Researcher: The target is an HTH arsR-type domain-containing protein from Actinomycetes.

Target sequence: MSGYAVHMASRTSTELVHPDVADLDFATVLAALGDPVRLAIVARLADADPAVGLACTTFALPVSKSTQSGHFRTLREAGIIRQRDEGTRRYNSLRRTDLDARFPGLLTLAIPQGRKVIENWCER

Starting minibinder: QEEEEEIPEDLFRDVLRIVASDDGSEDYFDEADLLEQRLEAYIEENGEDPLTDLLKKLIAYIRERKQ

Structure prediction before any mutation:
Amino acid sequence: MSGYAVHMASRTSTELVHPDVADLDFATVLAALGDPVRLAIVARLADADPAVGLACTTFALPVSKSTQSGHFRTLREAGIIRQRDEGTRRYNSLRRTDLDARFPGLLTLAIPQGRKVIENWCER
Amino acid sequence: QEEEEEIPEDLFRDVLRIVASDDGSEDYFDEADLLEQRLEAYIEENGEDPLTDLLKKLIAYIRERKQ
């Protein structure tokens, strides 16, 4: 009876890649924000506790799970979000302090755009 | 509120649309010039702030995408 002490890897062995703050690239960040689903993700994370974040499973996005995973990867690799694995869950938090330091005003502009996307989804 | 004045979020939305739809085929100088005129009108009415500094960088970015 060994099922209760599972030591399976909590994720793939591939490390999560996050750019250093100094390496954040303006063009890459803009391209990552040029998608309504990614803007909505950013707006949702803007309301979350940055110390905790939101698990990937808490997002109710109108896209397939594989598409959703691609959106999170794009945001992570651009440096917009930070991901961390805790057990079998992957949590996402907005890199607000880093983005505000490198691109002052960017999130102030992007978050309202994401909120409009979310509102359109709720309005049918 | 009830005014129809330009707001920075609208300018940013238009920059993102251009970036997302960029296929390298358009004359982006015309679009960048129009965005800059809109930004300068906003600055004349509201003054400069960190948001307008960012929008200037965004417009410069559009001009540089011609490669």
């Amino acid at each position: 009876m060994s099922g209760y002490a599972v030591h399976m890897a909590s994720r793939t062995s591939t490390e999560l890649v996050h750019p250093d703050v100094a390496d954040l690239d303006f063009a890459t960040v803009l391209a990552a924000l040029g998608d309504p689903v990614r803007l909505a993700i950013v707006a949702r994370l803007a309301d979350a506790d940055p110390a905790v974040g939101l698990a990937c499973t808490t997002f109710a996005l109108p896209v397939s799970k594989s598409t959703q995973s691609g959106h999170f990867r794009t945001l992570r690799e651009a440096g917009i979000i930070r991901q961390r694995d805790e057990g079998t869950r992957r949590y996402n938090s907005l890199r607000r302090t880093d983005l505000d330091a490198r691109f002052p005003g960017l999130l102030t502009l992007a978050i309202p755009q994401g909120r409009k996307v979310i509102e359109n989804w709720c309005e049918r | 509120q009830e005014e129809e004045e330009e707001i920075p979020e609208d300018l940013f939305r238009d920059v993102l649309r251009i970036v997302a739809s960029d296929d390298g085929s358009e004359d982006y100088f015309d679009e960048a010039d129009l965005l800059e005129q809109r930004l300068e009108a906003y600055i004349e009415e509201n003054g400069e702030d960190p948001l307008t500094d960012l929008l200037k960088k965004l417009i410069a970015y559009i001009r540089e995408r011609k490669q």

Modeller: The structures and effects discussed here are a model's predictions, plausible but unconfirmed by measurement.

Researcher: What happens with L16F and K57I in the binder?

Modeller: The pair is computed to be unfavorable. L16, in the binder's first helix, sits against target L33 and L39, while K57, in its third, rests on target F26. The mutant has no reliable placement, so either the bulky ring or the branched isoleucine could be responsible.

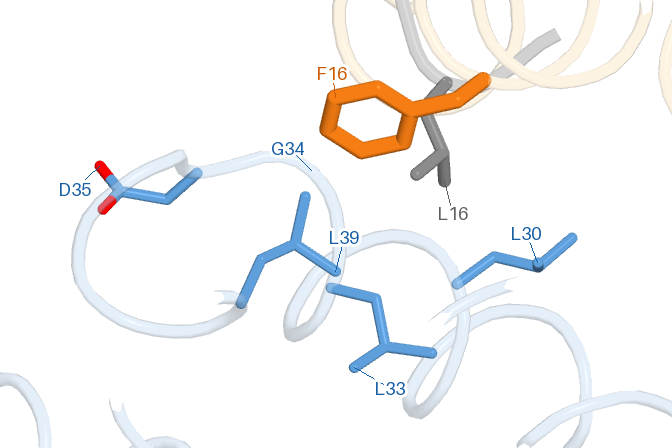
L16F overlaid on the earlier pose near target L33 and L39, with old side chains gray, new ones orange and target residues blue. In every panel, a dashed line is a polar contact in that particular model; some don't hold up in repeat predictions, and the text doesn't count them.

Researcher: And E9D with V19A, both in the first helix?

Modeller: The modelled interface improves, making this the best design so far. The shorter D9 gives up packing on target L109 and P112, keeps the backbone hydrogen bond to Q113 and forms a salt bridge with K116. Binder R13 no longer sits close to that like-charged lysine, and A19 still touches target L30. Better charge pairing may help, though neither change is isolated.

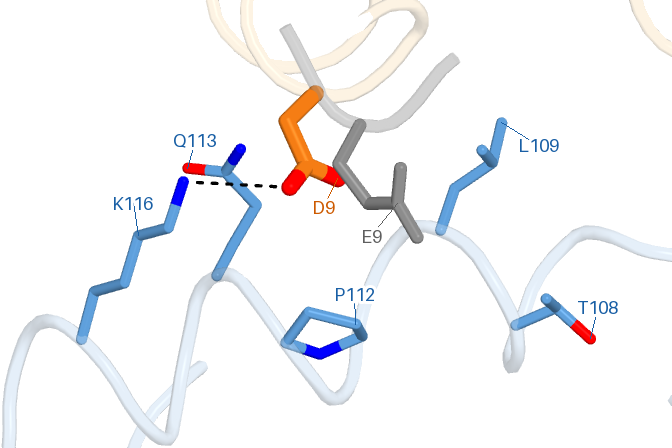
E9D beside target L109, P112, Q113 and K116.

Researcher: From there, what about L16Q and K57Y?

Modeller: This mutant is much less likely to bind, by the model, and no dependable pose emerges. Glutamine would put a polar amide against target L33 and L39, plausibly a poor match, but the tyrosine replacing lysine by target F26 may also contribute.

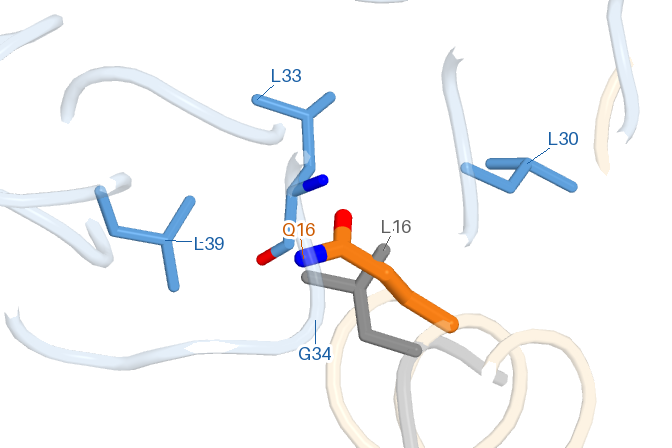
L16Q overlaid on the earlier pose near target L30, L33 and L39.

Researcher: What does L55F do in the third helix?

Modeller: It is predicted to be beneficial and is carried forward. L55 has no consistent target contact in the best design so far, whereas the longer phenylalanine reaches target L109. Binder F12 also picks up target L30. The added hydrophobic packing seems to outweigh losing the D9 salt bridge and some packing by binder L51 and L54.

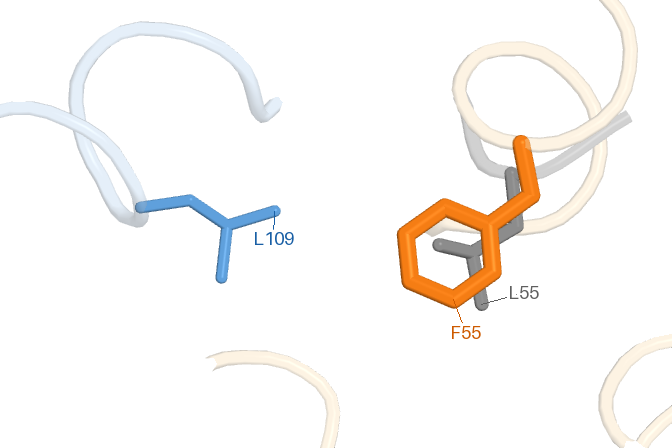
L55F next to target L109.

Researcher: Suppose L16M is combined with F55N.

Modeller: The modelled interaction gets much weaker, and the binder's position becomes uncertain. Flexible methionine replaces a leucine fitted against target L33, L39 and Q113, while polar asparagine replaces the ring on L109. Either could loosen the nonpolar contact.

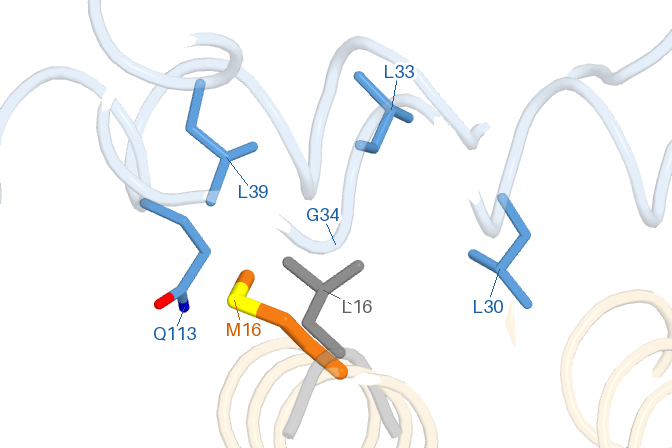
L16M overlaid on the earlier pose near target L33, L39 and Q113.

Researcher: How do R13Y and A19Q fare?

Modeller: They are predicted to be deleterious. Y13 lies against target Q113 as arginine does. Q19 trades alanine's packing on target L30 for hydrogen bonds to the backbone of L30 and A31. Those bonds may not repay the cost of taking an amide out of water, although the tyrosine could be responsible instead.

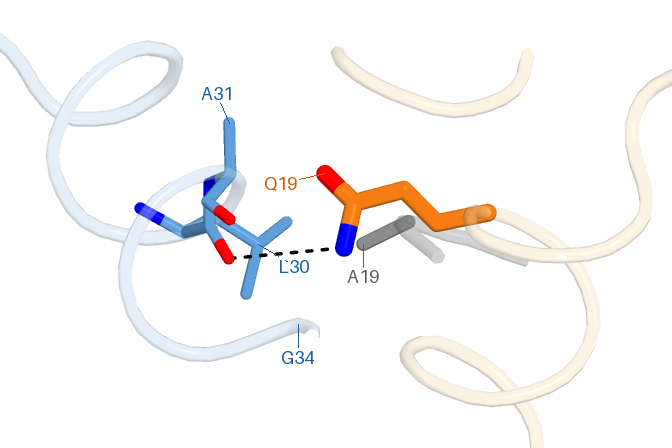
A19Q beside target L30, A31 and G34.

Researcher: What about A19P with L54F?

Modeller: The modelled interface deteriorates sharply. P19 still touches target L30, and F54 adds L109 to leucine's contacts with target F26, G105 and L106. But the binder shifts: despite new contacts elsewhere, D9 loses its hydrogen bond to Q113, and F12 leaves L30 and L106. Proline may distort the first helix, or the larger ring may displace the third.

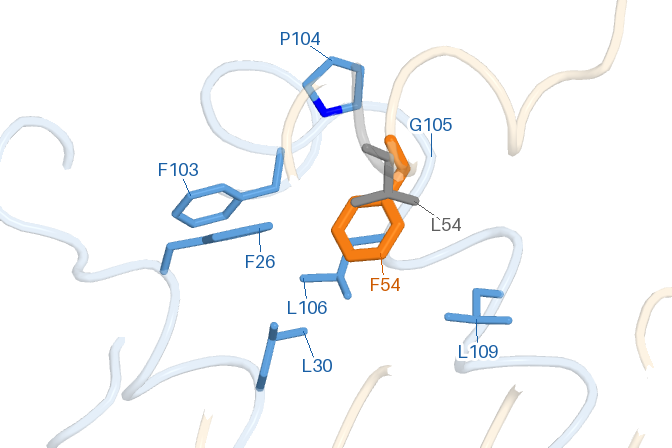
L54F among target F26, G105, L106 and L109.

Researcher: And L58F with Y61F, in the third helix?

Modeller: Together they are computed to be favorable, giving a new best design so far. F58 keeps leucine's contacts with target F26 and L30 and extends to L109. F61, lacking tyrosine's hydroxyl, keeps A27 and L30 and adds F26. Aromatic rings plausibly cover this nonpolar patch more fully. The D9 salt bridge also returns and binder L16 gains target L30, while F12 loses it.

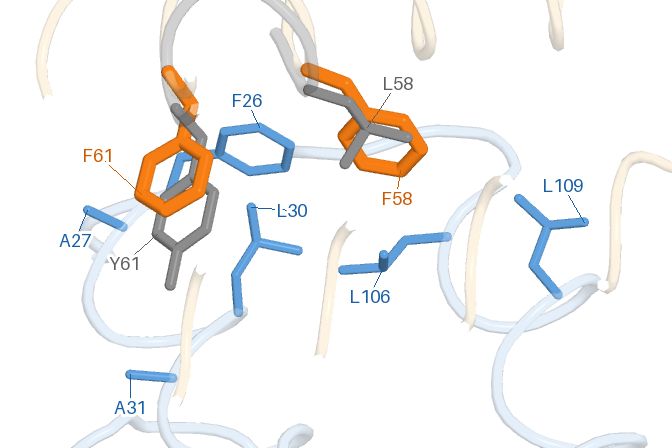
L58F and Y61F against target F26, A27, L30 and L109.

Researcher: What follows from D9Q and K57M?

Modeller: By the model, the mutant is less likely to bind. Q9 adds hydrogen bonds to target Q113 and the L109 backbone and packs against L109 and P112, but cannot form the salt bridge with K116. M57 keeps target F26 and adds F103. The lost charges may matter more than these extra contacts.

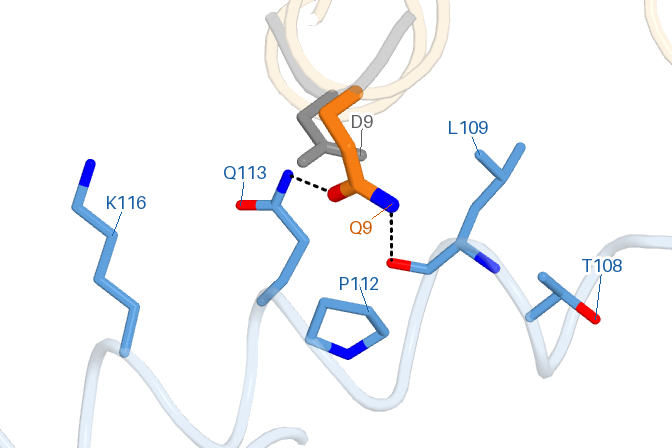
D9Q near target L109, P112, Q113 and K116.

Researcher: How about L54W and K57F?

Modeller: That combination is predicted to be strongly deleterious, with no trustworthy pose. Binder L54 nestles against target F26, G105 and L106, and K57 also leans on F26. Two large rings might overcrowd that spot.

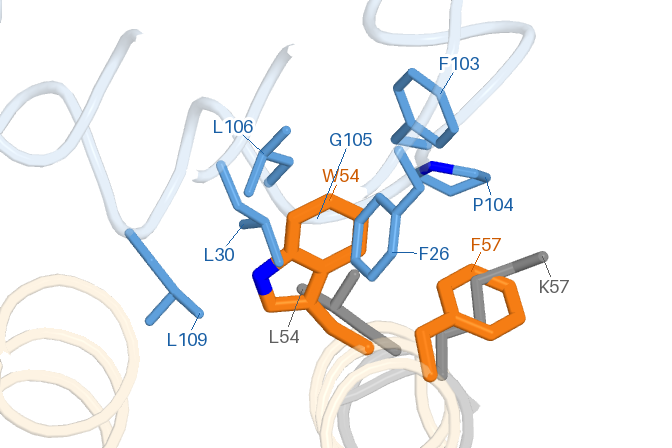
L54W and K57F overlaid on the earlier pose near target F26, G105 and L106.

Researcher: And L16D together with L54Q?

Modeller: The modelled interaction weakens greatly, and the binder cannot be placed with confidence. Aspartate would bring a charge to target L30, L33 and L39, and glutamine an amide to F26 and L106. Both replace leucines on surfaces whose side chains offer no polar partner, which probably explains the loss.

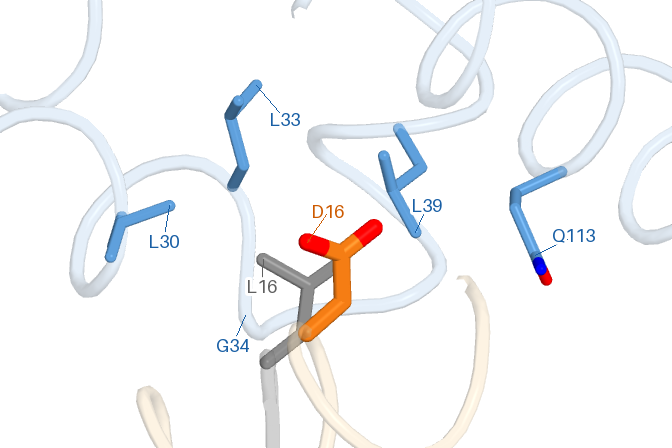
L16D overlaid on the earlier pose near target L30, L33 and L39.

Researcher: What do V15Y and F61L do?

Modeller: They are predicted to be about neutral and are not kept. Y15, in the first helix, settles on target L30, which valine only grazes. L61 retains target F26 and A27 but loses L30, as do binder L16 and A19. The D9 salt bridge goes, while the third helix gains contacts with target P104, G105 and L109. Gains and losses may cancel.

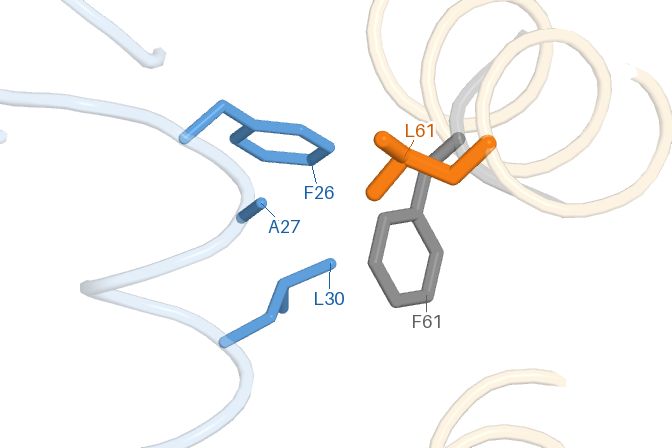
F61L beside target F26, A27 and L30.

Researcher: What about R13L alone?

Modeller: The modelled interface is about as good as before, so R13 stays. Leucine packs against target Q113, which arginine now scarcely reaches. Binder D9 swaps its backbone hydrogen bond to Q113 for another with the same residue, and L54 loses target L106. The new packing appears to bring no net benefit.

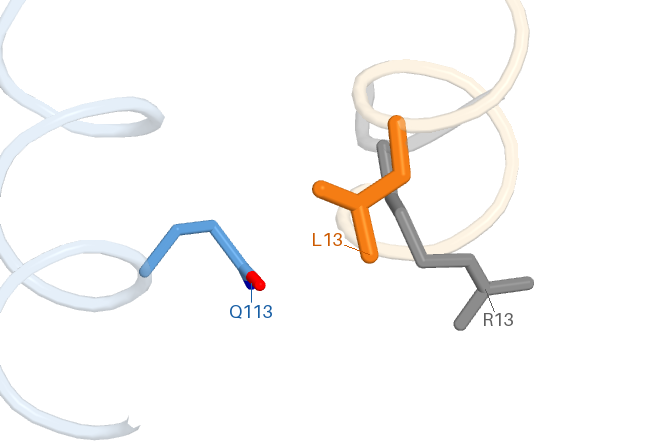
R13L next to target Q113.

Researcher: And A19G with F58I?

Modeller: These are computed to be highly unfavorable. Without alanine's methyl group, G19 only brushes target L30 and A31. I58 keeps target F26 but loses the ring's reach to L30 and L109. Although binder V15 gains L30, both changes remove nonpolar bulk there, and glycine may also destabilize the helix.

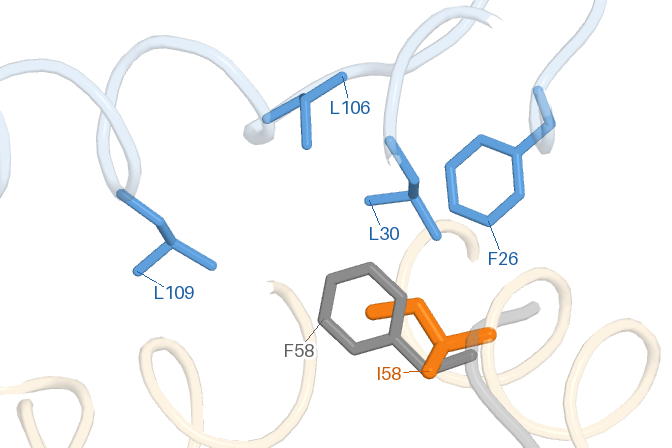
F58I near target F26, L30, L106 and L109.

Researcher: What happens with R13G?

Modeller: The modelled interaction gets weaker. Arginine and glycine both make only marginal contact with target Q113, so the contacts do not explain it. Since leucine is tolerated here, glycine's poor helix propensity is a plausible cause.

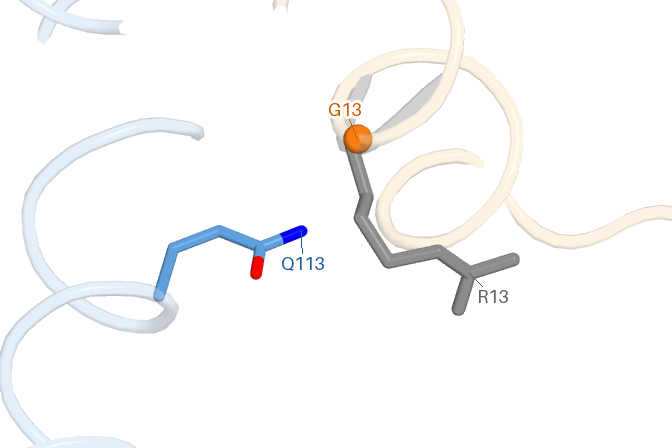
R13G next to target Q113.

Researcher: How does F61A fare?

Modeller: Binding becomes far less likely, by the model. The ring spans target F26, A27 and L30, whereas alanine reaches only F26. This single change points to a need for a sizeable nonpolar side chain at position 61.

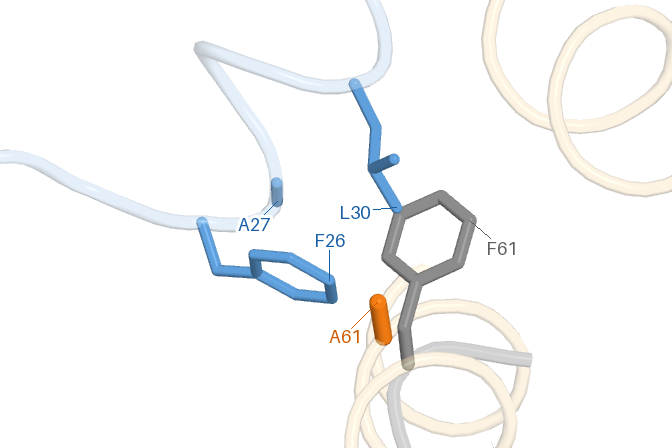
F61A beside target F26, A27 and L30.

Researcher: And L54I?

Modeller: It is predicted to be essentially neutral, and L54 remains. Isoleucine preserves the contacts with target F26, G105 and L106 and adds F103. Its similar size and hydrophobicity probably let it fill the same space.

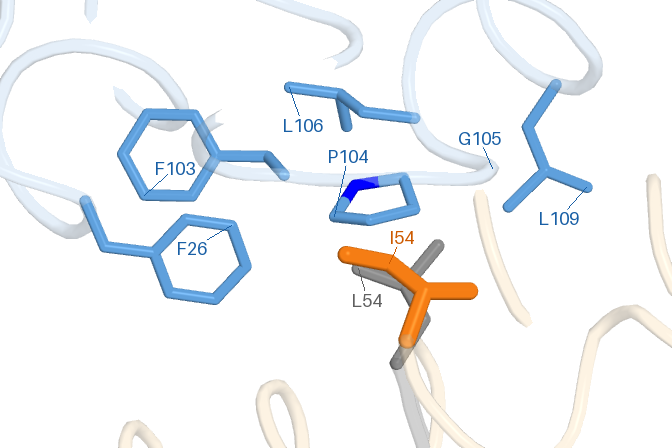
L54I among target F26, F103, G105 and L106.

Researcher: Which design comes out best overall?

Modeller: The one carrying E9D, V19A, L55F, L58F and Y61F. By the model, it is far more likely to bind than the start, and its interface is confidently predicted.

Final sequence: QEEEEEIPDDLFRDVLRIAASDDGSEDYFDEADLLEQRLEAYIEENGEDPLTDLFKKFIAFIRERKQ

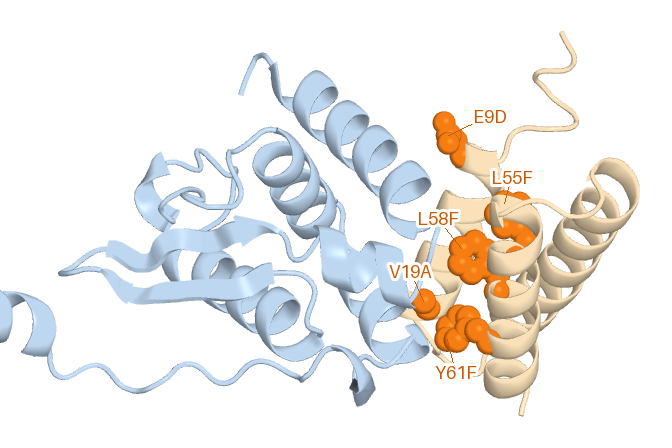
The final complex, with the target pale blue, the binder pale orange and side chains that differ from the start as orange spheres.

Researcher: What does this target want from a binder?

Modeller: The predictions favor two helices covering its hydrophobic surface. In the binder's first helix, F12 lies on target L106, L109 and A110, L16 on L30, L33 and L39, and a small A19 on L30. At the edge, acidic D9 pairs with target K116, though one improved mutant lacks that bridge.

In the third helix, they favor leucine or isoleucine at 54, against target F26, G105 and L106, and phenylalanines at 58 and 61, over F26 and L30. Phenylalanine is also preferred to leucine at 55, although its contact with target L109 does not persist in the final design.

They argue against alanine at 61 and glycine at 13. More tentatively, because these changes come in pairs, they disfavor replacing L16 or K57, putting aromatic or polar residues at 54, shrinking F58, and placing glycine, proline or glutamine at 19.